# A nanobody against a bacterial nucleotidyl transferase domain protein

The surface covered by the nanobody ran from a helix with exposed hydrophobic side chains, across a strand, to a second helical stretch, with charged residues around the edges. It belonged to a bacterial polymerase nucleotidyl transferase domain-containing protein. Every structure and every effect on binding described here was computed by a predictive model, not measured.

Target: MKVNGTLAISDGALEAFCRKWKIQEFALFGSVLRDDFGPDSDVDVLVSFQPGAEWDLFDVVDMQNELATVFGRKVDLFDRGAVEQSRNPFRRRGILRNARVVYARG

Starting nanobody: QVQLQESGGGLVQAGGSLRLSCVASGRTIEDDLVVWFRQAPGKERKFVAAIYEGRTRYAESVKGRFTISRDNAKNTVHLQMNSLKPEDTAVYYCHSYDVDDAIYYWGKGTQVTVSS

Predicted structure:
């Protein structure tokens, strides 16, 4: 799939990642969706997990490492639940309103 | 304003040791997930080591040679690098995750160069 004018990723790799980690929805947000995305820009991803998935922060490190291979660059992974609990309401709304879903489990 | 500052990089011969430090200002990072990454010229950034609540994890390529540790009195995380090899040459980055606010912080990096 083409993410923006300079970044494309394998649909199969993304789907395999999402099935492995029990992801319900996988979305992109931040500069990867804007014209200011550059060669050194991070990819920001927002995920929700299927009910019953219980991942700790070291699992998140593993997820980020795998996604760096899929995207060919640094990935910061955000749990939707944690974002919804953020103390910054402008950050919370800016992320949740502007995220683009690219995988959803049907 | 939260900042992470890495230090301790430099030039060292193969077999030598270096100790990197990541000092935080603007908030306490003792409850954060802290990760060291490295990036060699022309390569993607790769995981090196992580520490969270006294637990540690290492990339296979550094197990037994590198040790991550935390000094909460100085708001600092260290990476002790022993038995260094030329393939350890990279810029090393400190990365902290604020669990409560769901925010990632990055340092600017410190260069490590290992000559043969």
């Amino acid at each position: 799939m083409k993410v923006n004018g300079t970044l494309a990723i394998s649909d199969g790799a993304l789907e395999a990642f999402c099935r492995k980690w029990k992801i319900q929805e996988f979305a992109l947000f931040g500069s990867v969706l804007r014209d200011d995305f550059g060669p050194d820009s991070d990819v920001d991803v927002l995920v929700s997990f299927q009910p019953g998935a219980e991942w700790d922060l070291f699992d998140v490190v593993d997820m980020q490492n795998e996604l760096a291979t899929v995207f060919g660059r640094k990935v910061d992974l955000f749990d939707r639940g944690a974002v919804e609990q953020s103390r910054n309401p402008f950050r919370r709304r800016g992320i949740l309103r502007n995220a683009r879903v690219v995988y959803a489990r049907g | 304003q939260v900042q992470l500052q890495e230090s301790g990089g430099g030039l060292v011969q193969a077999g030598g040791s270096l100790r990197l430090s990541c000092v935080a200002s603007g908030r306490t990072i003792e409850d954060d997930l802290v990760v060291w990454f490295r990036q060699a010229p022309g390569k993607e950034r790769k995981f090196v080591a992580a520490i969270y609540e006294g637990r540690t994890r290492y990339a296979e390529s550094v197990k037994g040679r590198f040790t991550i540790s935390r000094d909460n009195a100085k708001n600092t995380v260290h990476l002790q690098m022993n038995s260094l090899k030329p393939e350890d040459t990279a810029v090393y980055y400190c990365h902290s995750y604020d669990v409560d606010d769901a925010i990632y912080y990055w340092g600017k990096g410190t260069q490590v160069t290992v000559s043969s």

Numbering runs sequentially along each chain, without an antibody scheme. At the start, the binder's CDR1 and CDR2 lay against target Leu57, Phe58 and Val61, while CDR3 reached target Gln64, the Asp76 to Phe78 strand and Arg91. All mutations were in the binder, and each trial was built on the current lead, initially the starting sequence.

## Trial 1

Arg55 to Phe with Ile103 to Val likely made the nanobody a looser binder. Phe55 still lay against target Phe58 but could not replace the arginine's salt bridge to target Asp56. Val103 kept its contact with target Arg91, so the missing charge pair was the more obvious suspect.

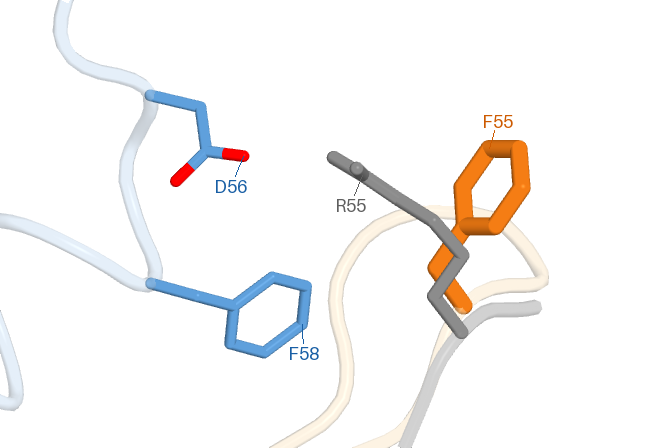
Arg55 to Phe beside target Asp56 and Phe58, with the old side chain gray, the new one orange and target residues blue. Throughout, dashed lines are the polar contacts of just the one model drawn; the discussion ignores those that don't recur across predictions.

## Trial 2

Given Tyr52 to Gly and Ile103 to Leu, the model expected diminished binding. The tyrosine had covered target Leu57 and Phe58, whereas glycine only grazed Phe58. Binder Glu53 also came near target Asp56, an unfavorable pairing of like charges. Leu103 still met target Arg91, which pointed toward the lost ring.

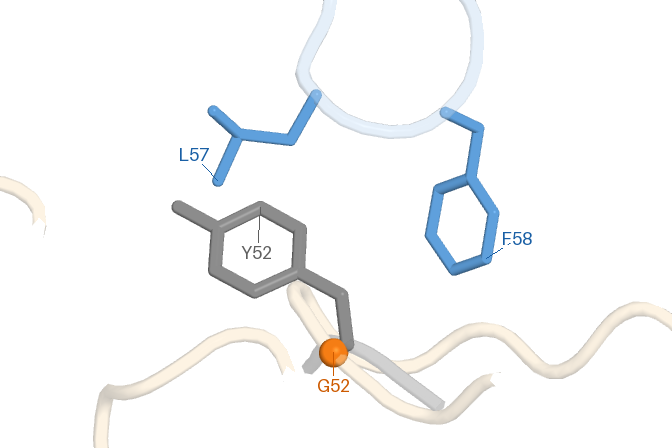
Tyr52 to Gly with target Leu57 and Phe58.

## Trial 3

With Leu33 to Asn, Arg55 to Lys and Asp100 to Ser, the nanobody was predicted to bind far less strongly. No reliable pose emerged. Asp100 had scarcely reached the target and lysine preserved the charge at 55, so putting polar asparagine against target Leu57 and Val61 was one plausible cause.

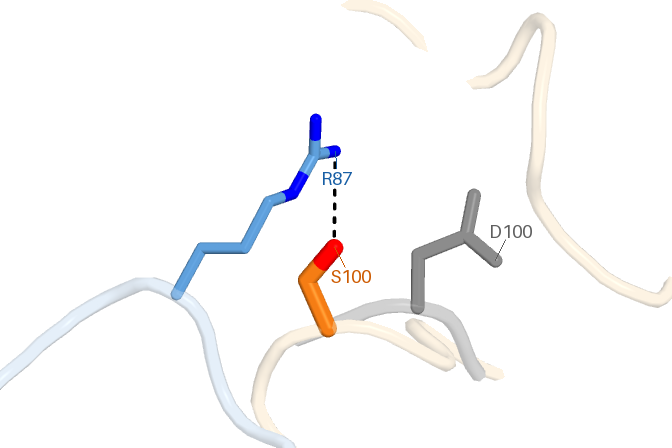
Asp100 to Ser near target Arg87.

## Trial 4

Thr56 to Arg with Tyr104 to Arg likely loosened binding. Position 56 remained peripheral. Arg104 kept the tyrosine's hydrogen bonds to target Gln64 and the Leu77 backbone, and added a salt bridge to target Asp76. However, it no longer packed against Gln64 or Leu77, suggesting that charge was a poor substitute for a ring.

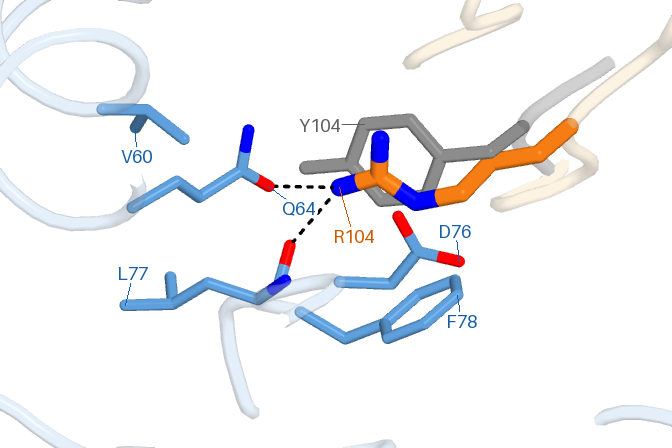
Tyr104 to Arg among target Val60, Gln64, Asp76, Leu77 and Phe78.

## Trial 5

For Arg55 to Ala and Tyr104 to Asp, the model expected greatly diminished binding. It could not place the nanobody with confidence. Alanine could not pair with target Asp56, and aspartate would have put a short, negative side chain beside target Asp76, so both ends of the interface may have suffered.

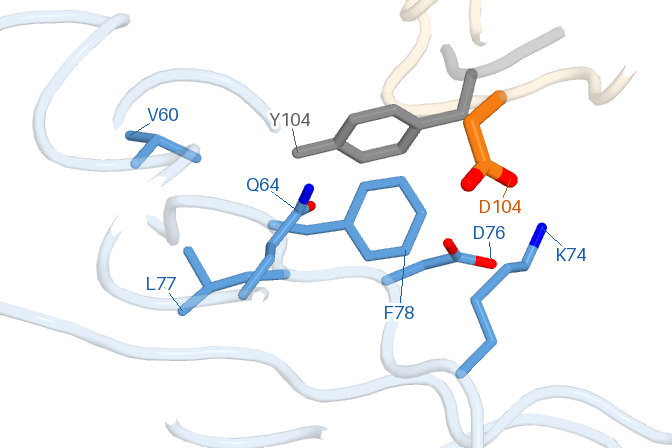
Tyr104 to Asp among target Val60, Gln64, Lys74, Asp76, Leu77 and Phe78.

## Trial 6

Carrying Asp101 to Trp and Tyr104 to Arg, the nanobody was predicted to bind less strongly. The pose shifted. Asp101 had made a salt bridge with target Arg87 and a backbone hydrogen bond with Ser86; tryptophan instead settled among target Phe49, Trp55, Leu57, Val60, Leu77 and Asp79. That burial apparently did not offset the reduced packing at 104 and the loss of binder Arg57's hydrogen bond to the target Phe58 backbone.

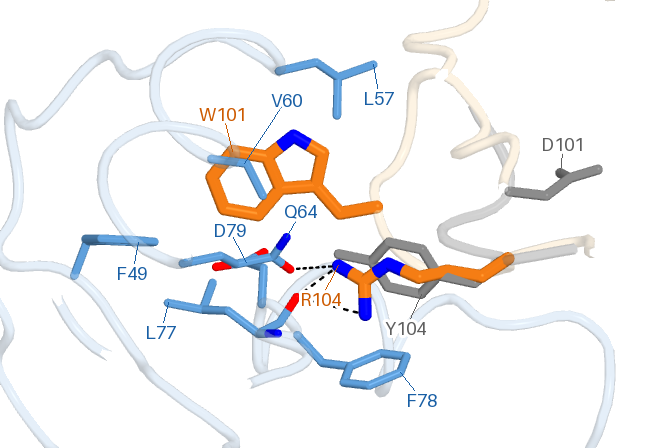
Asp101 to Trp and Tyr104 to Arg, with the old binder laid onto the new pose, near target Phe49, Leu57, Gln64 and Phe78.

## Trial 7

Arg55 to Leu, Asp101 to Asn and Tyr104 to Asp likely gave a much looser binder. The model found no convincing arrangement. The mutations removed the charges that had paired with target Asp56 and Arg87, and again put an acid near target Asp76; their separate costs were unknown.

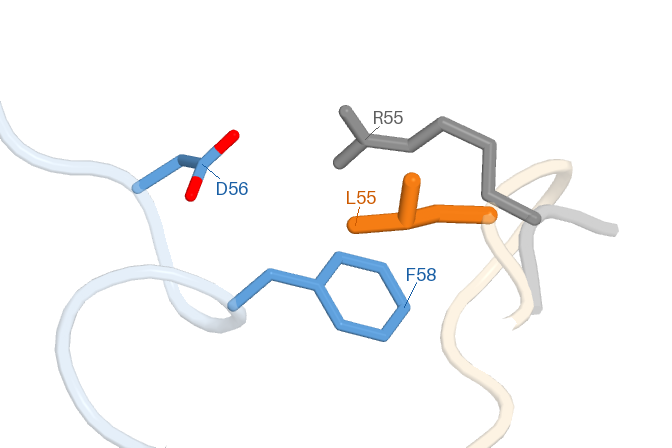
Arg55 to Leu beside target Asp56 and Phe58, with the variant laid onto the earlier pose.

## Trial 8

Given Ala50 to Val, Arg55 to Met and Arg57 to Lys, expected binding fell sharply. The pose became uncertain. All three original residues had touched target Phe58. Lysine could in principle still pair with target Asp62, but methionine had no charge for target Asp56, and valine may have crowded the ring.

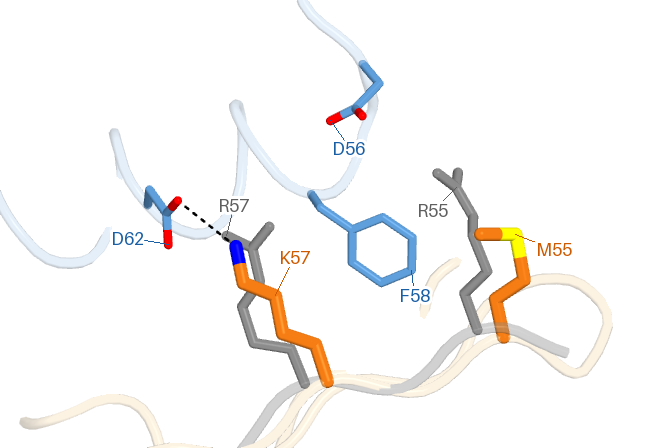
Arg57 to Lys and Arg55 to Met with target Asp56, Phe58 and Asp62.

## Trial 9

With Ile51 to Leu and Arg57 to Tyr, the nanobody was predicted to bind much less strongly. Again no dependable pose appeared. Ile51 had only brushed the target, whereas Arg57 had packed against target Phe58, hydrogen-bonded to its backbone and paired with Asp62. Losing that charge seemed the likelier explanation.

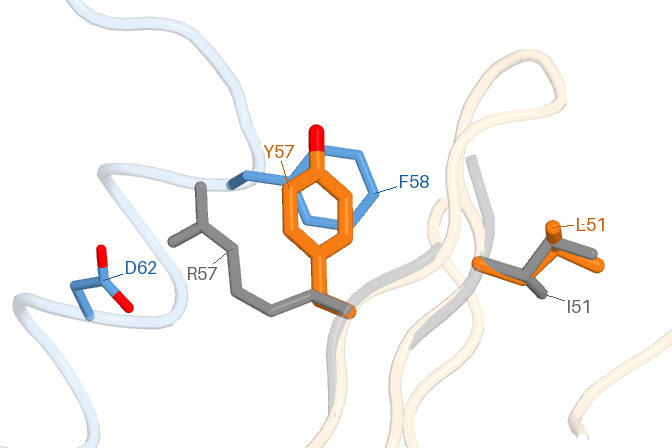
Arg57 to Tyr and Ile51 to Leu near target Phe58 and Asp62, with the variant laid onto the earlier pose.

## Trial 10

Tyr52 to Met with Tyr104 to Leu likely loosened binding greatly. The complex could not be modelled with confidence. Both replacements were hydrophobic but lacked a flat ring, and leucine had no side-chain group to hydrogen-bond with target Gln64. Hydrophobicity alone seemed insufficient at one or both sites.

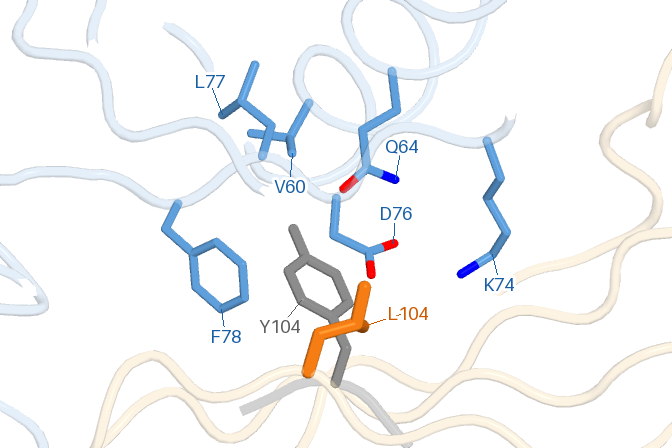
Tyr104 to Leu among target Val60, Gln64, Lys74, Asp76, Leu77 and Phe78.

## Trial 11

Given Asp100 to Glu and Ala102 to Val, the model expected improved binding. The longer Glu100 reached target Arg87 and formed a salt bridge. Val102 kept alanine's contacts with target Ala82, Val83 and Arg91, and extended to Phe78. Either gain may have outweighed the loss of binder Asp101's hydrogen bond to target Ser86. This variant became the current lead.

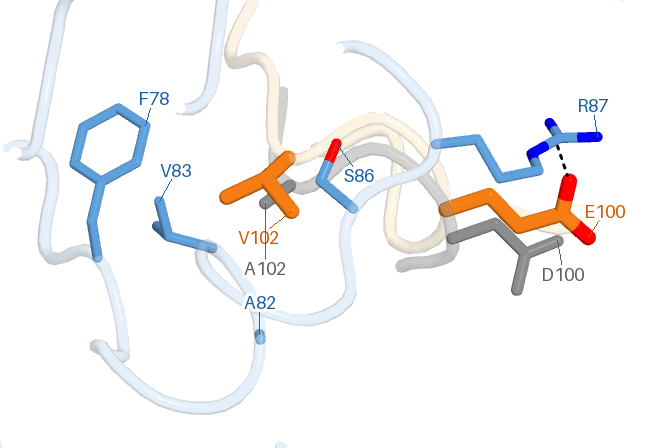
Ala102 to Val and Asp100 to Glu with target Phe78, Ala82, Val83, Ser86 and Arg87.

## Trial 12

With Leu33 to Met, Ile103 to Asp and Tyr104 to Trp, the nanobody was predicted to bind about as strongly as the current lead. Met33 added contact with target Phe58, Asp103 formed a salt bridge with target Arg91, and Trp104 kept the tyrosine's hydrogen bonds. Losses perhaps balanced these gains, as binder Val102 parted from target Phe78 and binder Phe47 from target Asn65. The mutations were not kept.

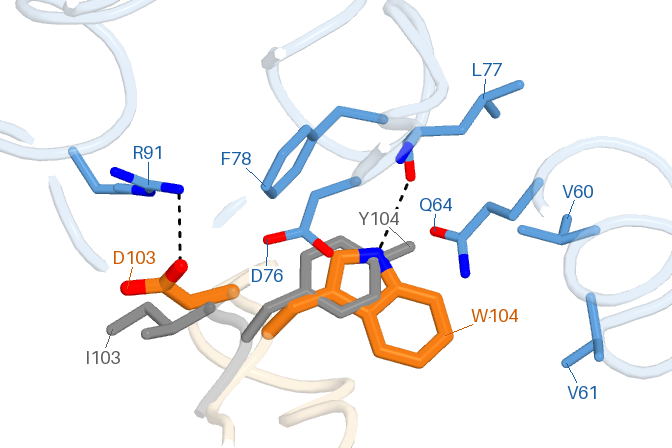
Tyr104 to Trp and Ile103 to Asp with target Gln64, Asp76, Phe78 and Arg91.

## Trial 13

Leu33 to Met, Arg57 to Lys and Ile103 to Asp likely made a tighter binder. Flexible Met33 spanned target Leu57, Phe58 and Val61, and Asp103 again paired with target Arg91. Lys57 gave up a hydrogen bond to the target Phe58 backbone but kept the Asp62 salt bridge. Binder Lys46 and Phe47 also gained hydrogen bonds to target Thr69 and Asn65, respectively. No single mutation could be credited, and all three passed into the current lead.

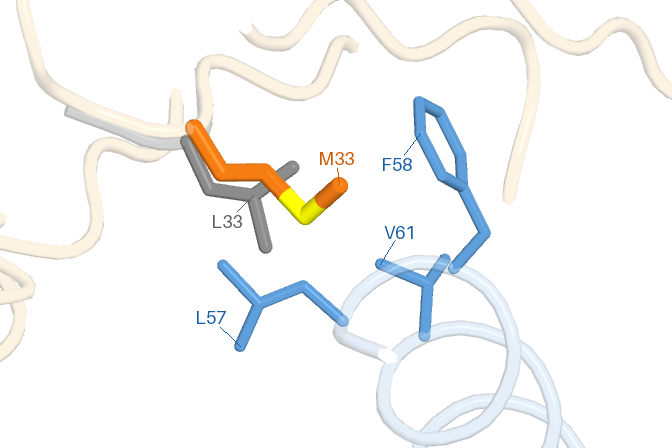
Leu33 to Met with target Leu57, Phe58 and Val61.

## Trial 14

For Arg55 to His and Tyr104 to Arg, the model expected severely diminished binding. No trustworthy pose remained. Histidine, shorter and mostly neutral, was probably a poor partner for target Asp56, and arginine at 104 had already accompanied weaker predictions in trials 4 and 6.

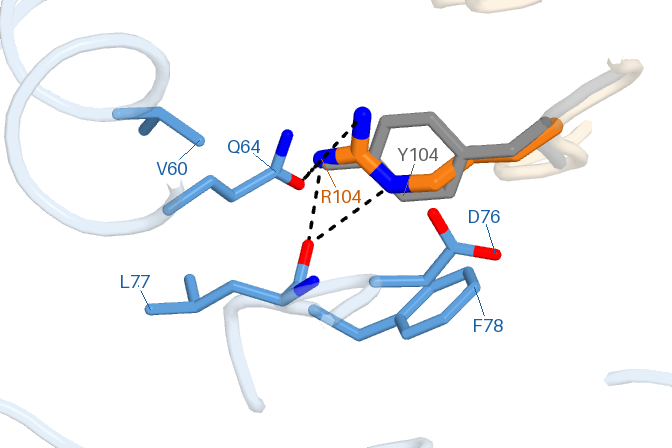
Tyr104 to Arg among target Val60, Gln64, Asp76, Leu77 and Phe78.

## Trial 15

With Val34 to Met and Tyr104 to Trp, the nanobody was predicted to bind more strongly. Trp104 lay against target Gln64, Asp76 and Phe78 and preserved both hydrogen bonds, though not the packing against Leu77. Binder Phe37 gained contact with target Val61, and binder His95 switched its hydrogen bond from target Asp76 to Gln64. Met34 made no consistent contact, and tryptophan had been part of the neutral trial 12, so the source of the gain was uncertain. Both mutations joined the current lead.

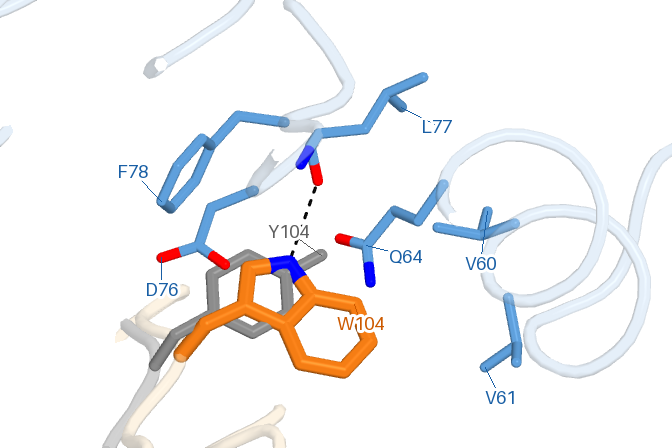
Tyr104 to Trp among target Val60, Val61, Gln64, Asp76, Leu77 and Phe78.

## Trial 16

Val35 to Ile, Tyr52 to Val and Val99 to Ile likely loosened binding. Ile35 stayed on target Val61, and Ile99 reached target Leu57 just as the smaller Val52 withdrew from it. That exchange apparently did not replace the ring, and the new contacts of binder Phe37 and His95 disappeared.

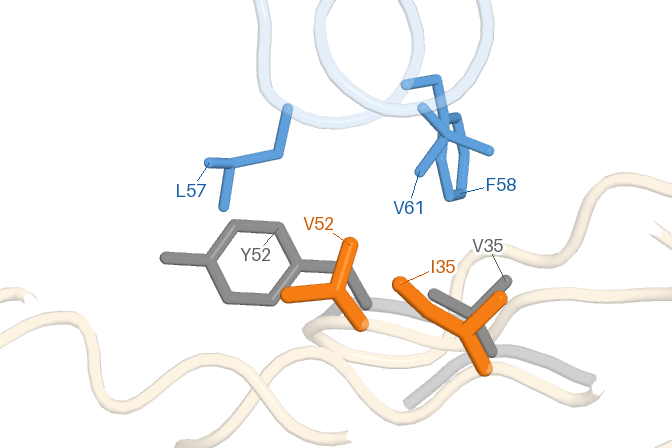
Tyr52 to Val and Val35 to Ile with target Leu57, Phe58 and Val61.

## Trial 17

Given Val35 to Glu and Tyr52 to Arg, the model expected much weaker binding. Arg52 still touched target Leu57 and Phe58, but Glu35 hardly met target Val61, and binder Met33 and Phe37 lost that residue too. Charged groups are costly to bury and probably suited this hydrophobic patch badly.

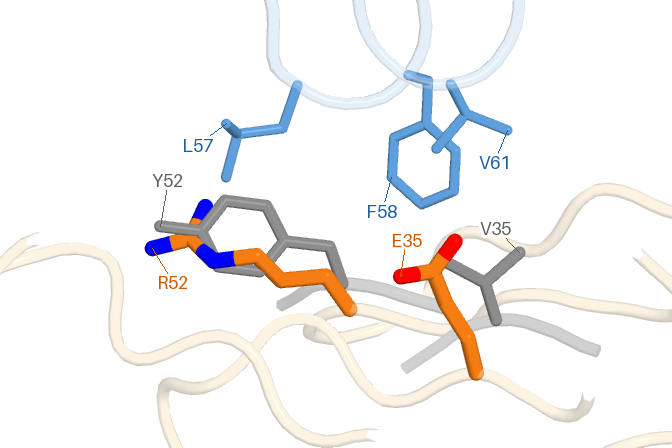
Tyr52 to Arg and Val35 to Glu with target Leu57, Phe58 and Val61.

## Trial 18

With Lys57 to Pro and His95 to Phe, the nanobody was predicted to bind far less strongly. Its placement was unreliable. Proline could not pair with target Asp62 and may have distorted the binder's backbone, while phenylalanine could not hydrogen-bond to target Gln64.

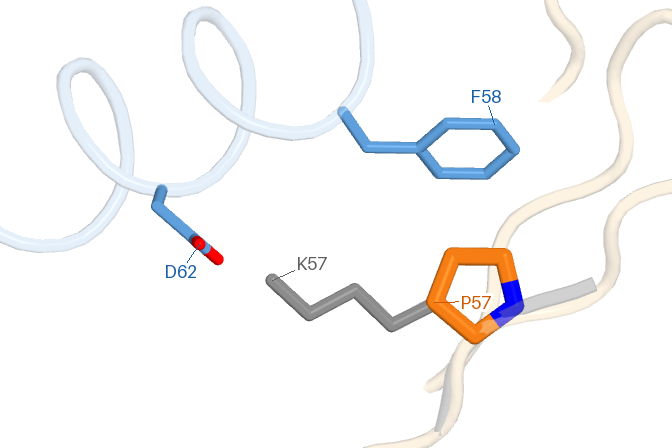
Lys57 to Pro near target Phe58 and Asp62, with the variant laid onto the earlier pose.

## Trial 19

Ala50 to Gly with Arg55 to His likely made a much looser binder. Both new residues merely skimmed target Phe58, and the salt bridge to target Asp56 was gone. Framework contacts with target Asn65, Ala68 and Thr69 were also lost, suggesting that the grip around Phe58 helped seat the whole nanobody.

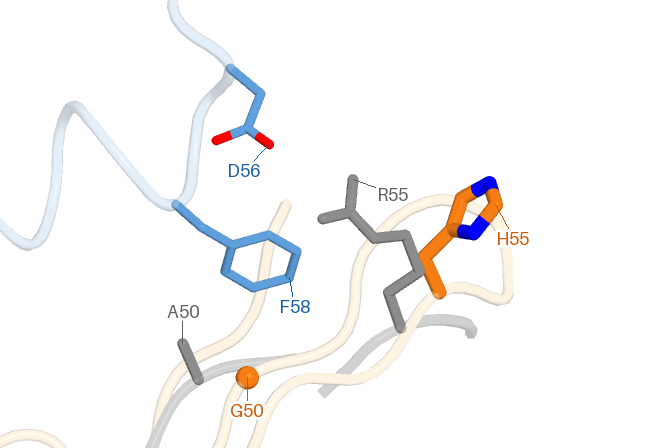
Arg55 to His and Ala50 to Gly with target Asp56 and Phe58.

## The final design and what the target wants

The best design came from trial 15. It carried Leu33 to Met, Val34 to Met, Arg57 to Lys, Asp100 to Glu, Ala102 to Val, Ile103 to Asp and Tyr104 to Trp. Its interface was modelled confidently, and its predicted binding was far stronger than the starting nanobody's.

Final nanobody: QVQLQESGGGLVQAGGSLRLSCVASGRTIEDDMMVWFRQAPGKERKFVAAIYEGRTKYAESVKGRFTISRDNAKNTVHLQMNSLKPEDTAVYYCHSYDVEDVDWYWGKGTQVTVSS

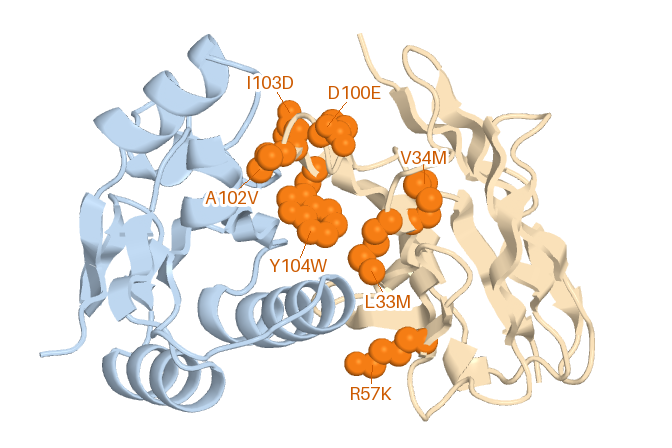
The final complex, with the target pale blue, the binder pale orange and side chains that differ from the start as orange spheres.

Because mutations always came in groups, the preferences at single positions remained inferences. The predictions favored hydrophobic cover over target Leu57, Phe58 and Val61, supplied by binder Met33, Val35, Phe37, Phe47, Ala50 and Tyr52. Beside that patch they favored positive charges: arginine at binder position 55 for target Asp56, and lysine or arginine at 57 for target Asp62.

In CDR3, they favored tryptophan or tyrosine at 104, able both to pack against the target strand and to hydrogen-bond with target Gln64. Valine at 102 suited target Ala82 and Val83, and aspartate at 103 complemented target Arg91. The role of binder Glu100 was less clear, since its salt bridge was not among the final contacts.

The changes to avoid, by these predictions, were putting polar or charged groups on the hydrophobic patch, removing the ring at 52 or 104, neutralizing 57, and replacing Arg55, which no variant did without a fall in predicted binding.